User: My target is a type 1 fimbrial protein from Acinetobacter guerrae: MNKVNQILKYISPVLLFIPACTTHADVLVNVTAQMISPACVLYSADQTSPLKLDFGNVQLKSVGEADSSKNFSLIIEGCDFAKDLSIVLSPKSSGVLLYNGRNILATTIDGLGIDLSVMNNNTTQALEVSKKQKITPTAIDGSKYGIQLKADLVNSVPLDQLKAGPFSSSVTITVTYL

My starting design is a 68-residue minibinder: DEYEIVIEMDEEDGKYILNVELYRNGELIEERELTFDRYSDMVKAALRIVREYREKYPDAKIKQILNF

Structure prediction before any mutation:
């Protein structure tokens, strides 16, 4: 900016010269296959809506059982997948529940929690909230990788101490390089 | 200088909100907030905007925030 203004100030009498700014022949190739800078964006695999898990009408006896489990997927796109990635789960509305020695996502019902896991091929990695944990996304195609998750309803108290009624929870998912 | 790009996706009242922030040495120097009717349009915009920042700041750290 300042150098351009100084040049204009001193070049006034020679503005009649039309610069023949020829593109060099060695730069005739516009970048047609440029190295694409990684975007690295995380989003819900269901691109028509945000991720919302509806457990529906859950019988109290089903808490802790496979019938109260929900699978869902995130896509992470354009990252440098040669680097290790980490996930952090940060509770938004209902805080933390201690379940089998792990801090998991609490719900609006005391003693009812959501135990989140990452599924990796034939293994399941249980996640804690508020903890940086390594994840290994699975290749889908091109620059898209998937993170397969499972949400289980679990009880930290006996089932007869859980209050019936509607419940909710919310969580912020953060993905970063290690 | 150390750059960081923070991408946040959220929903309010049936609208999708994309916030992209650029930090230099921990100081916010640029912020863009966009609102969309469709989730897929928000995702496409995020991919474009973050790519533009990464082209300008190739060593920038990335932090991604998805609110559920």

Where does it sit?

Expert: The binder's fourth strand pairs with a target strand: Gln64, Leu66 and Phe68 make backbone hydrogen bonds to target Val175, Ile173 and Val171, respectively. The binder's helix lies across target Ala39, Val41 and Tyr43. Every structure and binding effect here is computed, not measured.

User: Do Y39H, V50M and R54Y together cost us any binding?

Expert: No, predicted binding holds about level, and the start remains the best design so far. Binder His39 keeps target Tyr43 and Gln47 but loses the hydrogen bond to Ser44. Met50 covers the same residues as valine, while Tyr54 gives up hydrogen bonds to target Ser37 and Pro38. The pose shifts, and a new backbone bond from binder Asn67 to target Leu51 may offset the losses.

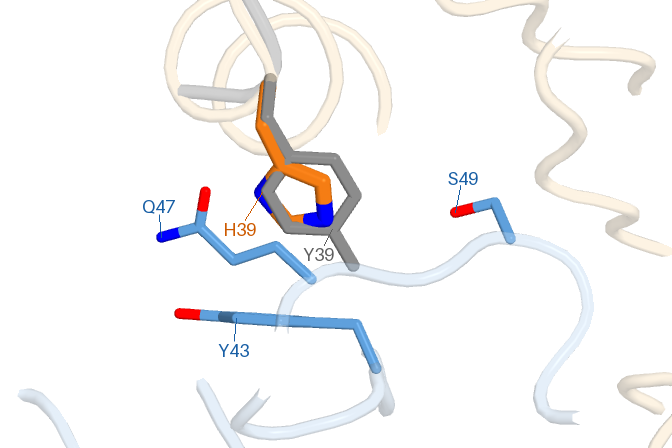
Y39H near target Tyr43, Gln47 and Ser49, with the old side chain gray, the new one orange and target residues blue. Each close-up shows one of several predicted models, with close polar atoms joined by dashes; the discussion ignores those that don't recur across predictions.

User: I need to at least match the start. Does Q64I with F68L clear that bar?

Expert: No, it is predicted to fall short, with no reliable pose. Binder Gln64 hydrogen-bonds to the backbone of target Cys40 and Leu42, which isoleucine's side chain cannot do. Leucine may also fill less of the hydrophobic site around binder Phe68. Either swap could be responsible.

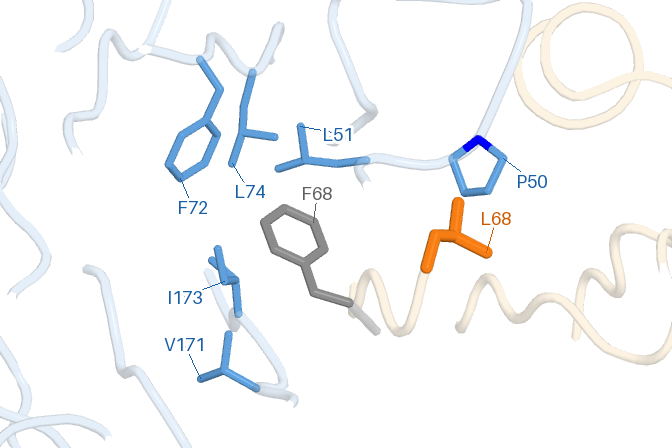
F68L among target Leu51, Phe72, Leu74, Val171 and Ile173.

User: Is combining E11R, S40H and L66K harmful or helpful?

Expert: Harmful, by prediction, and the binder's placement becomes uncertain. Binder Glu11 only grazes the target and Ser40 bonds through its backbone, but Leu66 nestles against target Leu42, Tyr43 and Leu74. Burying a charge there is a plausible cause, though not isolated.

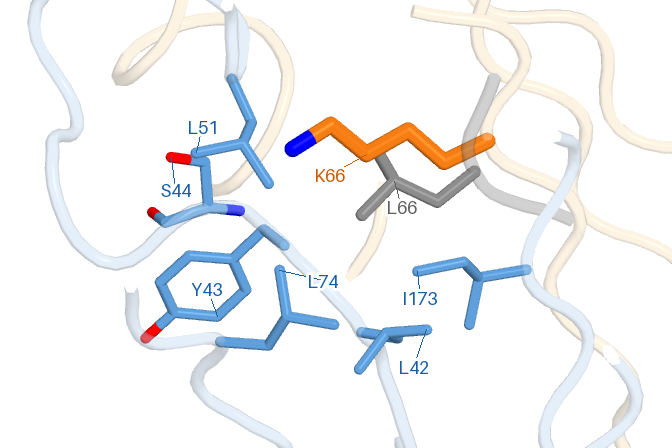
L66K near target Leu42, Tyr43 and Leu74.

User: Rate A46L, L47Y and K63R together: helps, hurts, or neutral?

Expert: Hurts predicted binding, leaving no dependable pose. Binder Ala46 and Leu47 both touch target Val41, and binder Lys63 rests on target Thr174 and Thr176. All three grow, so crowding is possible.

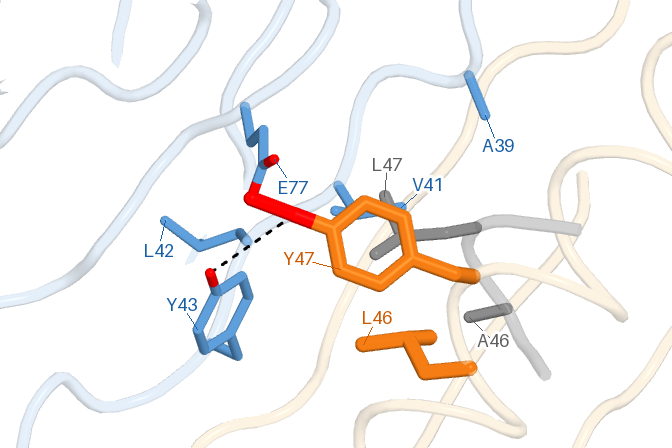
L47Y and A46L near target Ala39, Val41 and Glu77.

User: What verdict would you give E11D, L47E and K63L?

Expert: Unfavourable; modelled binding goes down. The new contacts are unresolved, but binder Leu47 sits against target Val41 and Glu77, where glutamate might lose hydrophobic contact and meet a like charge. The other swaps may contribute.

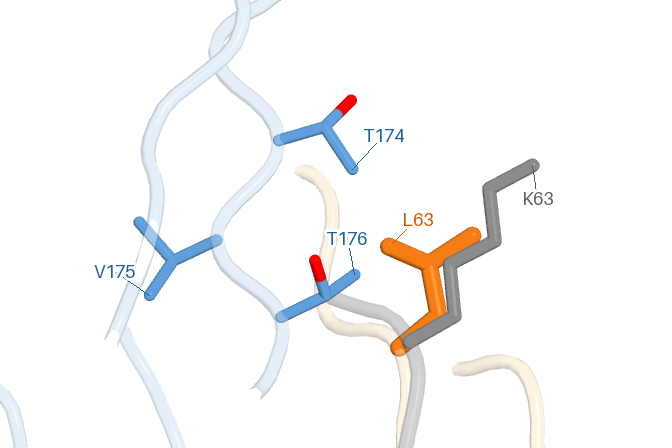
K63L beside target Thr174, Val175 and Thr176.

User: Does Q64F with L66I cost us anything?

Expert: Yes, predicted binding drops, and no clear pose emerges. Phenylalanine adds bulk and cannot make binder Gln64's side-chain hydrogen bonds. Isoleucine keeps position 66 hydrophobic but changes its shape. This pair cannot separate their effects.

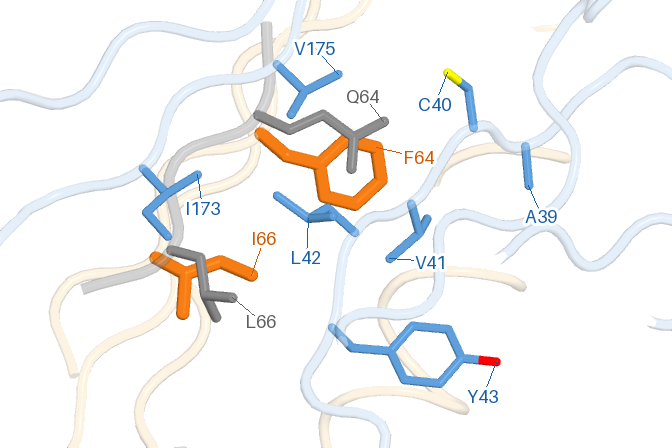
Q64F and L66I near target Cys40, Leu42, Ile173 and Val175.

User: Is the design with V43M and I62F at least as good as the start?

Expert: No, it is predicted to be weaker and cannot be placed reliably. Binder Val43 meets target Tyr43, and binder Ile62 meets target Cys40. Both replacements are hydrophobic but larger, so space may be limited at either spot.

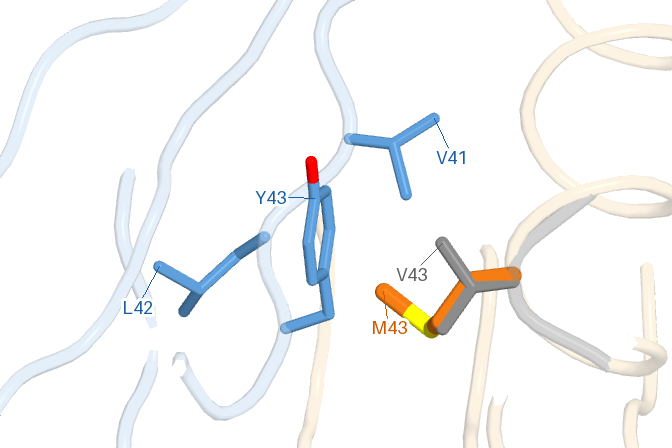
V43M near target Val41, Leu42 and Tyr43.

User: Is Q64G alone harmful or helpful?

Expert: Harmful in the prediction, with no settled pose. Glycine removes the side chain that lies along target Cys40, Val41 and Leu42 and hydrogen-bonds to that segment. It may also loosen the binder's strand.

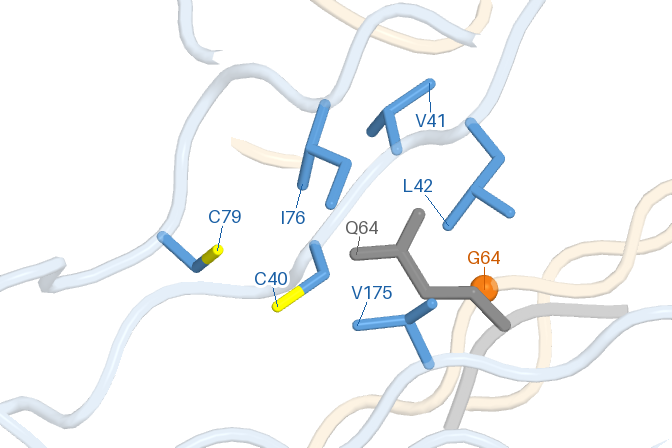
Q64G near target Cys40, Val41, Leu42 and Val175.

User: How do you rate L47F with R54K?

Expert: It helps predicted binding and becomes the best design so far, so both swaps carry forward. Binder Phe47 keeps target Val41 and Glu77, perhaps covering them better with its ring. Lys54 hydrogen-bonds to target Ser37 but drops arginine's contacts with Pro38. Neither swap can take sole credit.

The strand pairing also slides: binder Gln64 now pairs with target Ile173, and binder Leu66 with target Val171. Gln64 loses target Cys40 but keeps its hydrogen bond to Leu42.

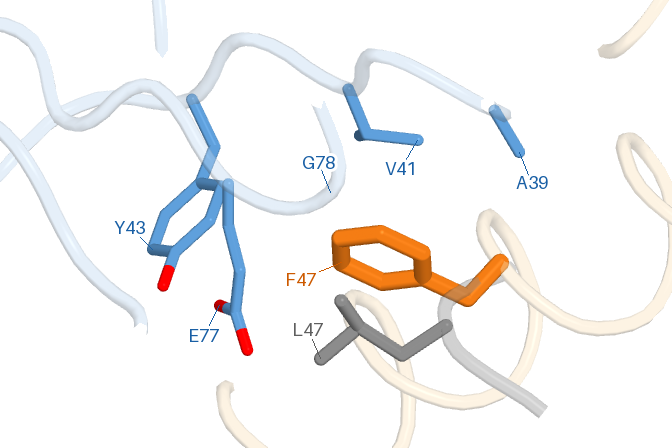
L47F near target Ala39, Val41, Tyr43 and Glu77.

User: What is your verdict on adding Y39L?

Expert: Strongly unfavourable; computed binding falls steeply and the pose is uncertain. Binder Tyr39 touches target Tyr43, Gln47 and Pro50 and hydrogen-bonds to the Ser44 backbone. Leucine lacks both ring and hydroxyl. Histidine loses that bond in the earlier, roughly neutral combination, so a flat, polar ring may matter more than the bond itself.

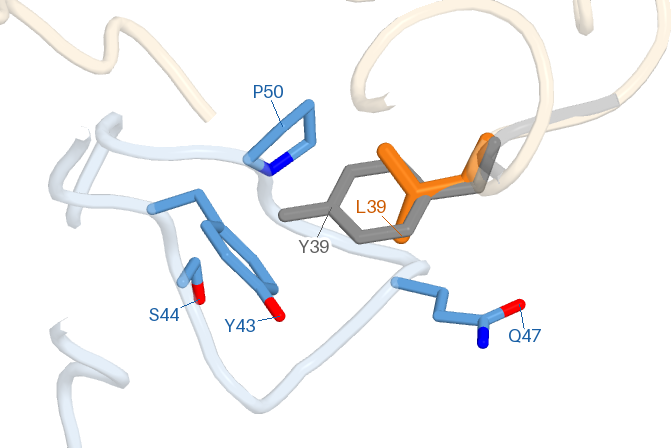
Y39L near target Tyr43, Ser44, Gln47 and Pro50.

User: Does Q64G cost us anything in this shifted design?

Expert: Yes, a great deal of predicted binding, along with any trustworthy pose. Binder Gln64 holds target Leu42 in both strand alignments, and glycine does worse in both, suggesting that this side chain is an anchor.

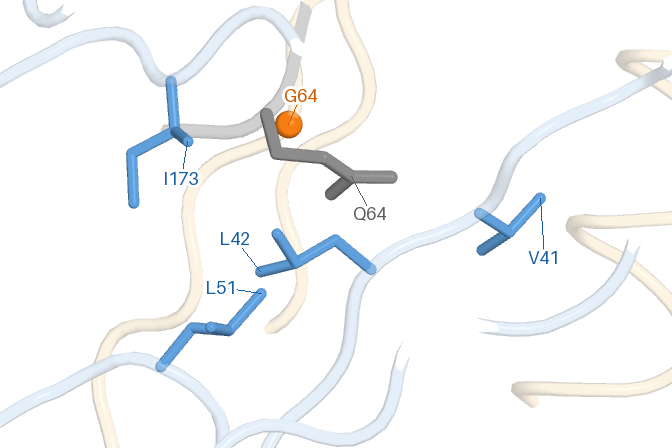
Q64G near target Val41, Leu42, Leu51 and Ile173.

User: Do M42L, E55F and Q64L together at least match the best design so far?

Expert: No, the prediction falls far short, without a clear pose. Binder Met42 only brushes target Pro50, and binder Glu55 has no lasting contact. Losing Gln64's amide is the likeliest cause, although the other swaps could disturb the helix.

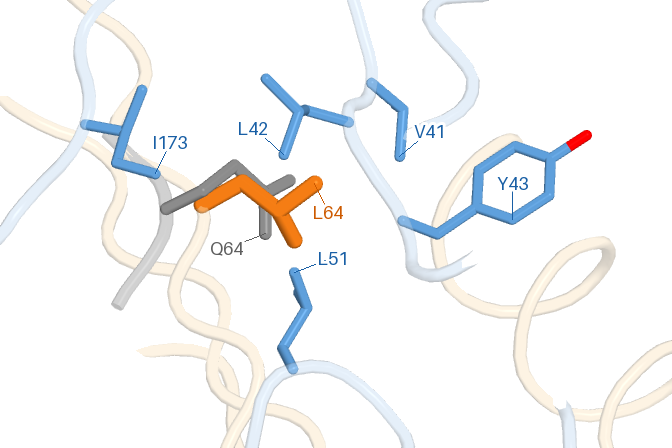
Q64L near target Leu42, Tyr43 and Ile173.

User: Are Y39L, Q64K and L66N harmful or helpful together?

Expert: Very harmful to the modelled complex, whose arrangement becomes doubtful. Y39L is already costly alone. This design also loses the amide at 64 and puts polar asparagine where binder Leu66 meets target Leu51, Phe72, Val171 and Ile173.

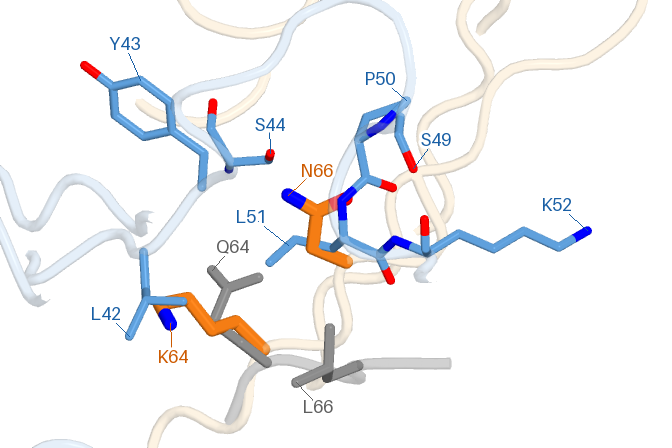
Q64K and L66N near target Leu42, Tyr43, Pro50 and Leu51.

User: Rate V43S: helps, hurts, or neutral?

Expert: Hurts badly in the prediction, with no firm placement. Binder Val43 leans on target Tyr43, and small, polar serine probably covers that ring poorly. Methionine also does worse, though with a second swap, so a compact hydrophobic residue may fit best.

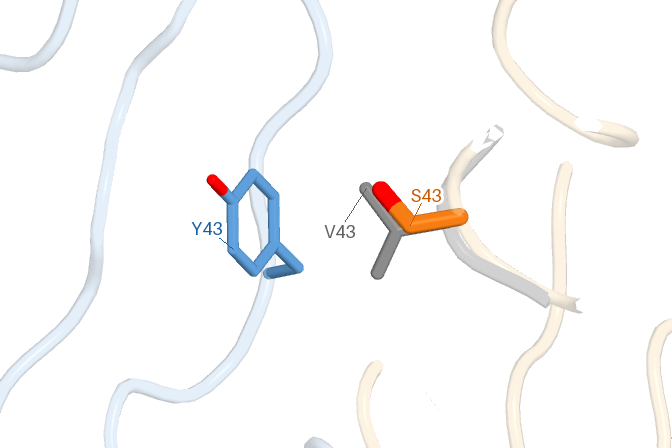
V43S beside target Tyr43.

User: What verdict do Y39R, Q64L and L66K get?

Expert: Very unfavourable; expected binding drops sharply, and the new contacts cannot be trusted. The binder loses the ring at 39 and the amide at 64, and points a charge toward target Leu51 and Phe72. Any of these could contribute.

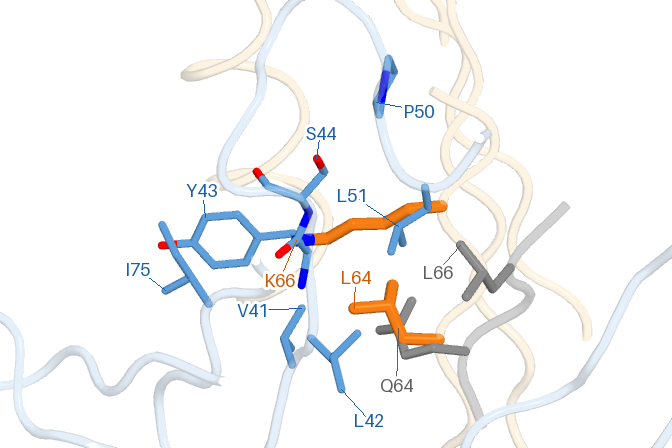
Q64L and L66K near target Leu42, Tyr43 and Leu51.

User: Does L66I alone cost us any binding?

Expert: No, it gains predicted binding and joins L47F and R54K in the best design so far. Binder Leu66 pairs with target Val171, whereas Ile66 pairs with Ile173, restoring the starting alignment. It keeps target Leu51, leaves Phe72 and reaches Leu42, Tyr43, Ser44 and Leu74. Binder Glu11 also gains a salt bridge to target Lys52.

Isoleucine branches close to the backbone, which suits strands and may help here. That casts suspicion on Q64F in the earlier pair, although the background differs.

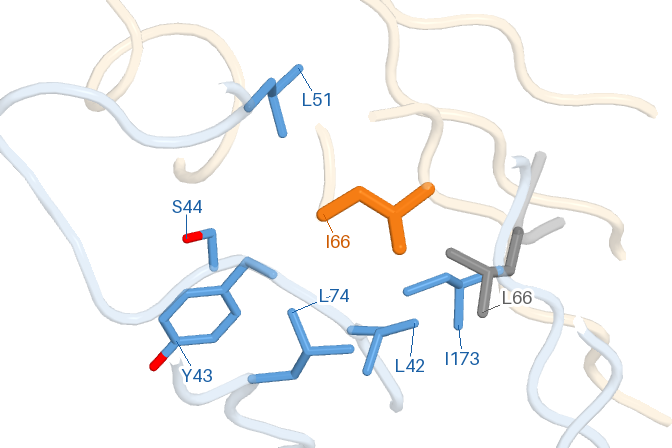
L66I among target Leu42, Tyr43, Leu51, Leu74 and Ile173.

User: I need to match that design. Does adding D59G clear the bar?

Expert: No, it is predicted to fall far below it. Neither aspartate nor glycine makes steady target contact from this binder loop, so contacts don't explain the result. Glycine might make the approach to the fourth strand too flexible.

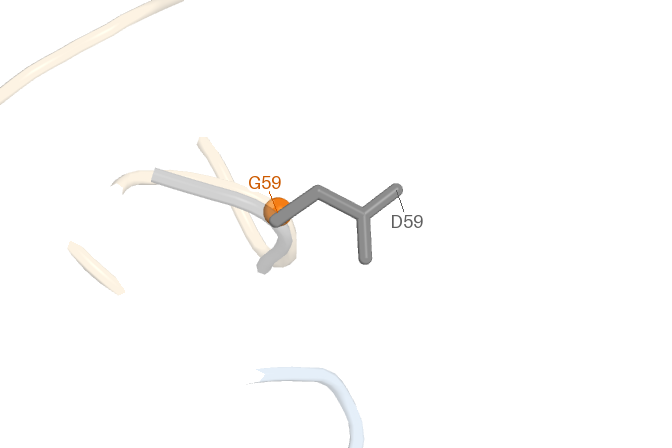
D59G, with no target residue close enough to be drawn.

User: Is combining M9E, I62T and F68M harmful or helpful?

Expert: Helpful, by prediction, and all three are kept. Binder Glu9 only skims target Tyr43, which methionine rests against, while binder Thr62 retains target Cys40. Met68 keeps target Leu51, Phe72 and the backbone bond to Val171, but lacks phenylalanine's contacts with Leu74 and Ile173. Elsewhere, binder Asp10 gains a salt bridge to target Lys92, and binder Tyr39 regains contact with target Tyr43. These gains may outweigh the losses, but no single swap can be credited.

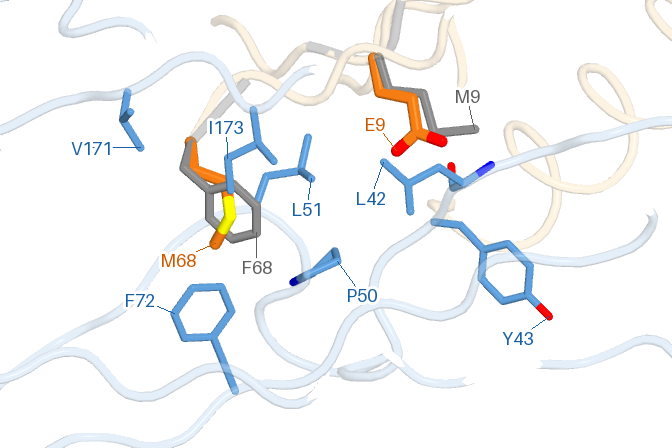
F68M and M9E near target Tyr43, Leu51, Phe72 and Val171.

User: Which design is best overall?

Expert: The one carrying M9E, L47F, R54K, I62T, L66I and F68M. It is predicted to bind far better than the start, with a confidently modelled interface: DEYEIVIEEDEEDGKYILNVELYRNGELIEERELTFDRYSDMVKAAFRIVREYKEKYPDAKTKQIINM

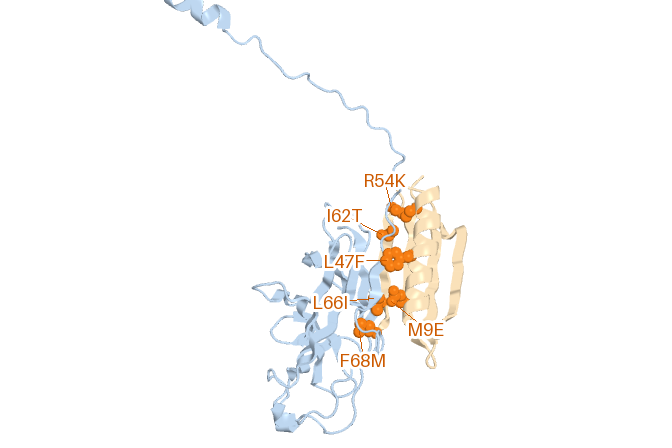
The final complex, with the target pale blue, the binder pale orange and side chains that differ from the start as orange spheres.

User: So what does this target want from a binder?

Expert: The predictions favour a strand paired with target Val171, Ile173 and Val175. On that binder strand, they favour glutamine at 64 to reach the target backbone around Leu42, isoleucine at 66 for the hydrophobic groove, and a sizeable nonpolar residue at 68, such as methionine or phenylalanine.

On the binder's helix, they favour Tyr39 and compact Val43 against target Tyr43, with hydrophobic residues at 46, 47 and 50 over target Val41. Phe47 is supported only together with Lys54. Binder Asp10 and Glu11 complement target Lys92 and Lys52, though their contributions are not isolated.

The clearest things to avoid are glycine at binder position 59 or 64, leucine at 39 and serine at 43, each of which lowers predicted binding alone. Combined swaps also argue, less directly, against other replacements for Gln64 and against polar or charged side chains at 66.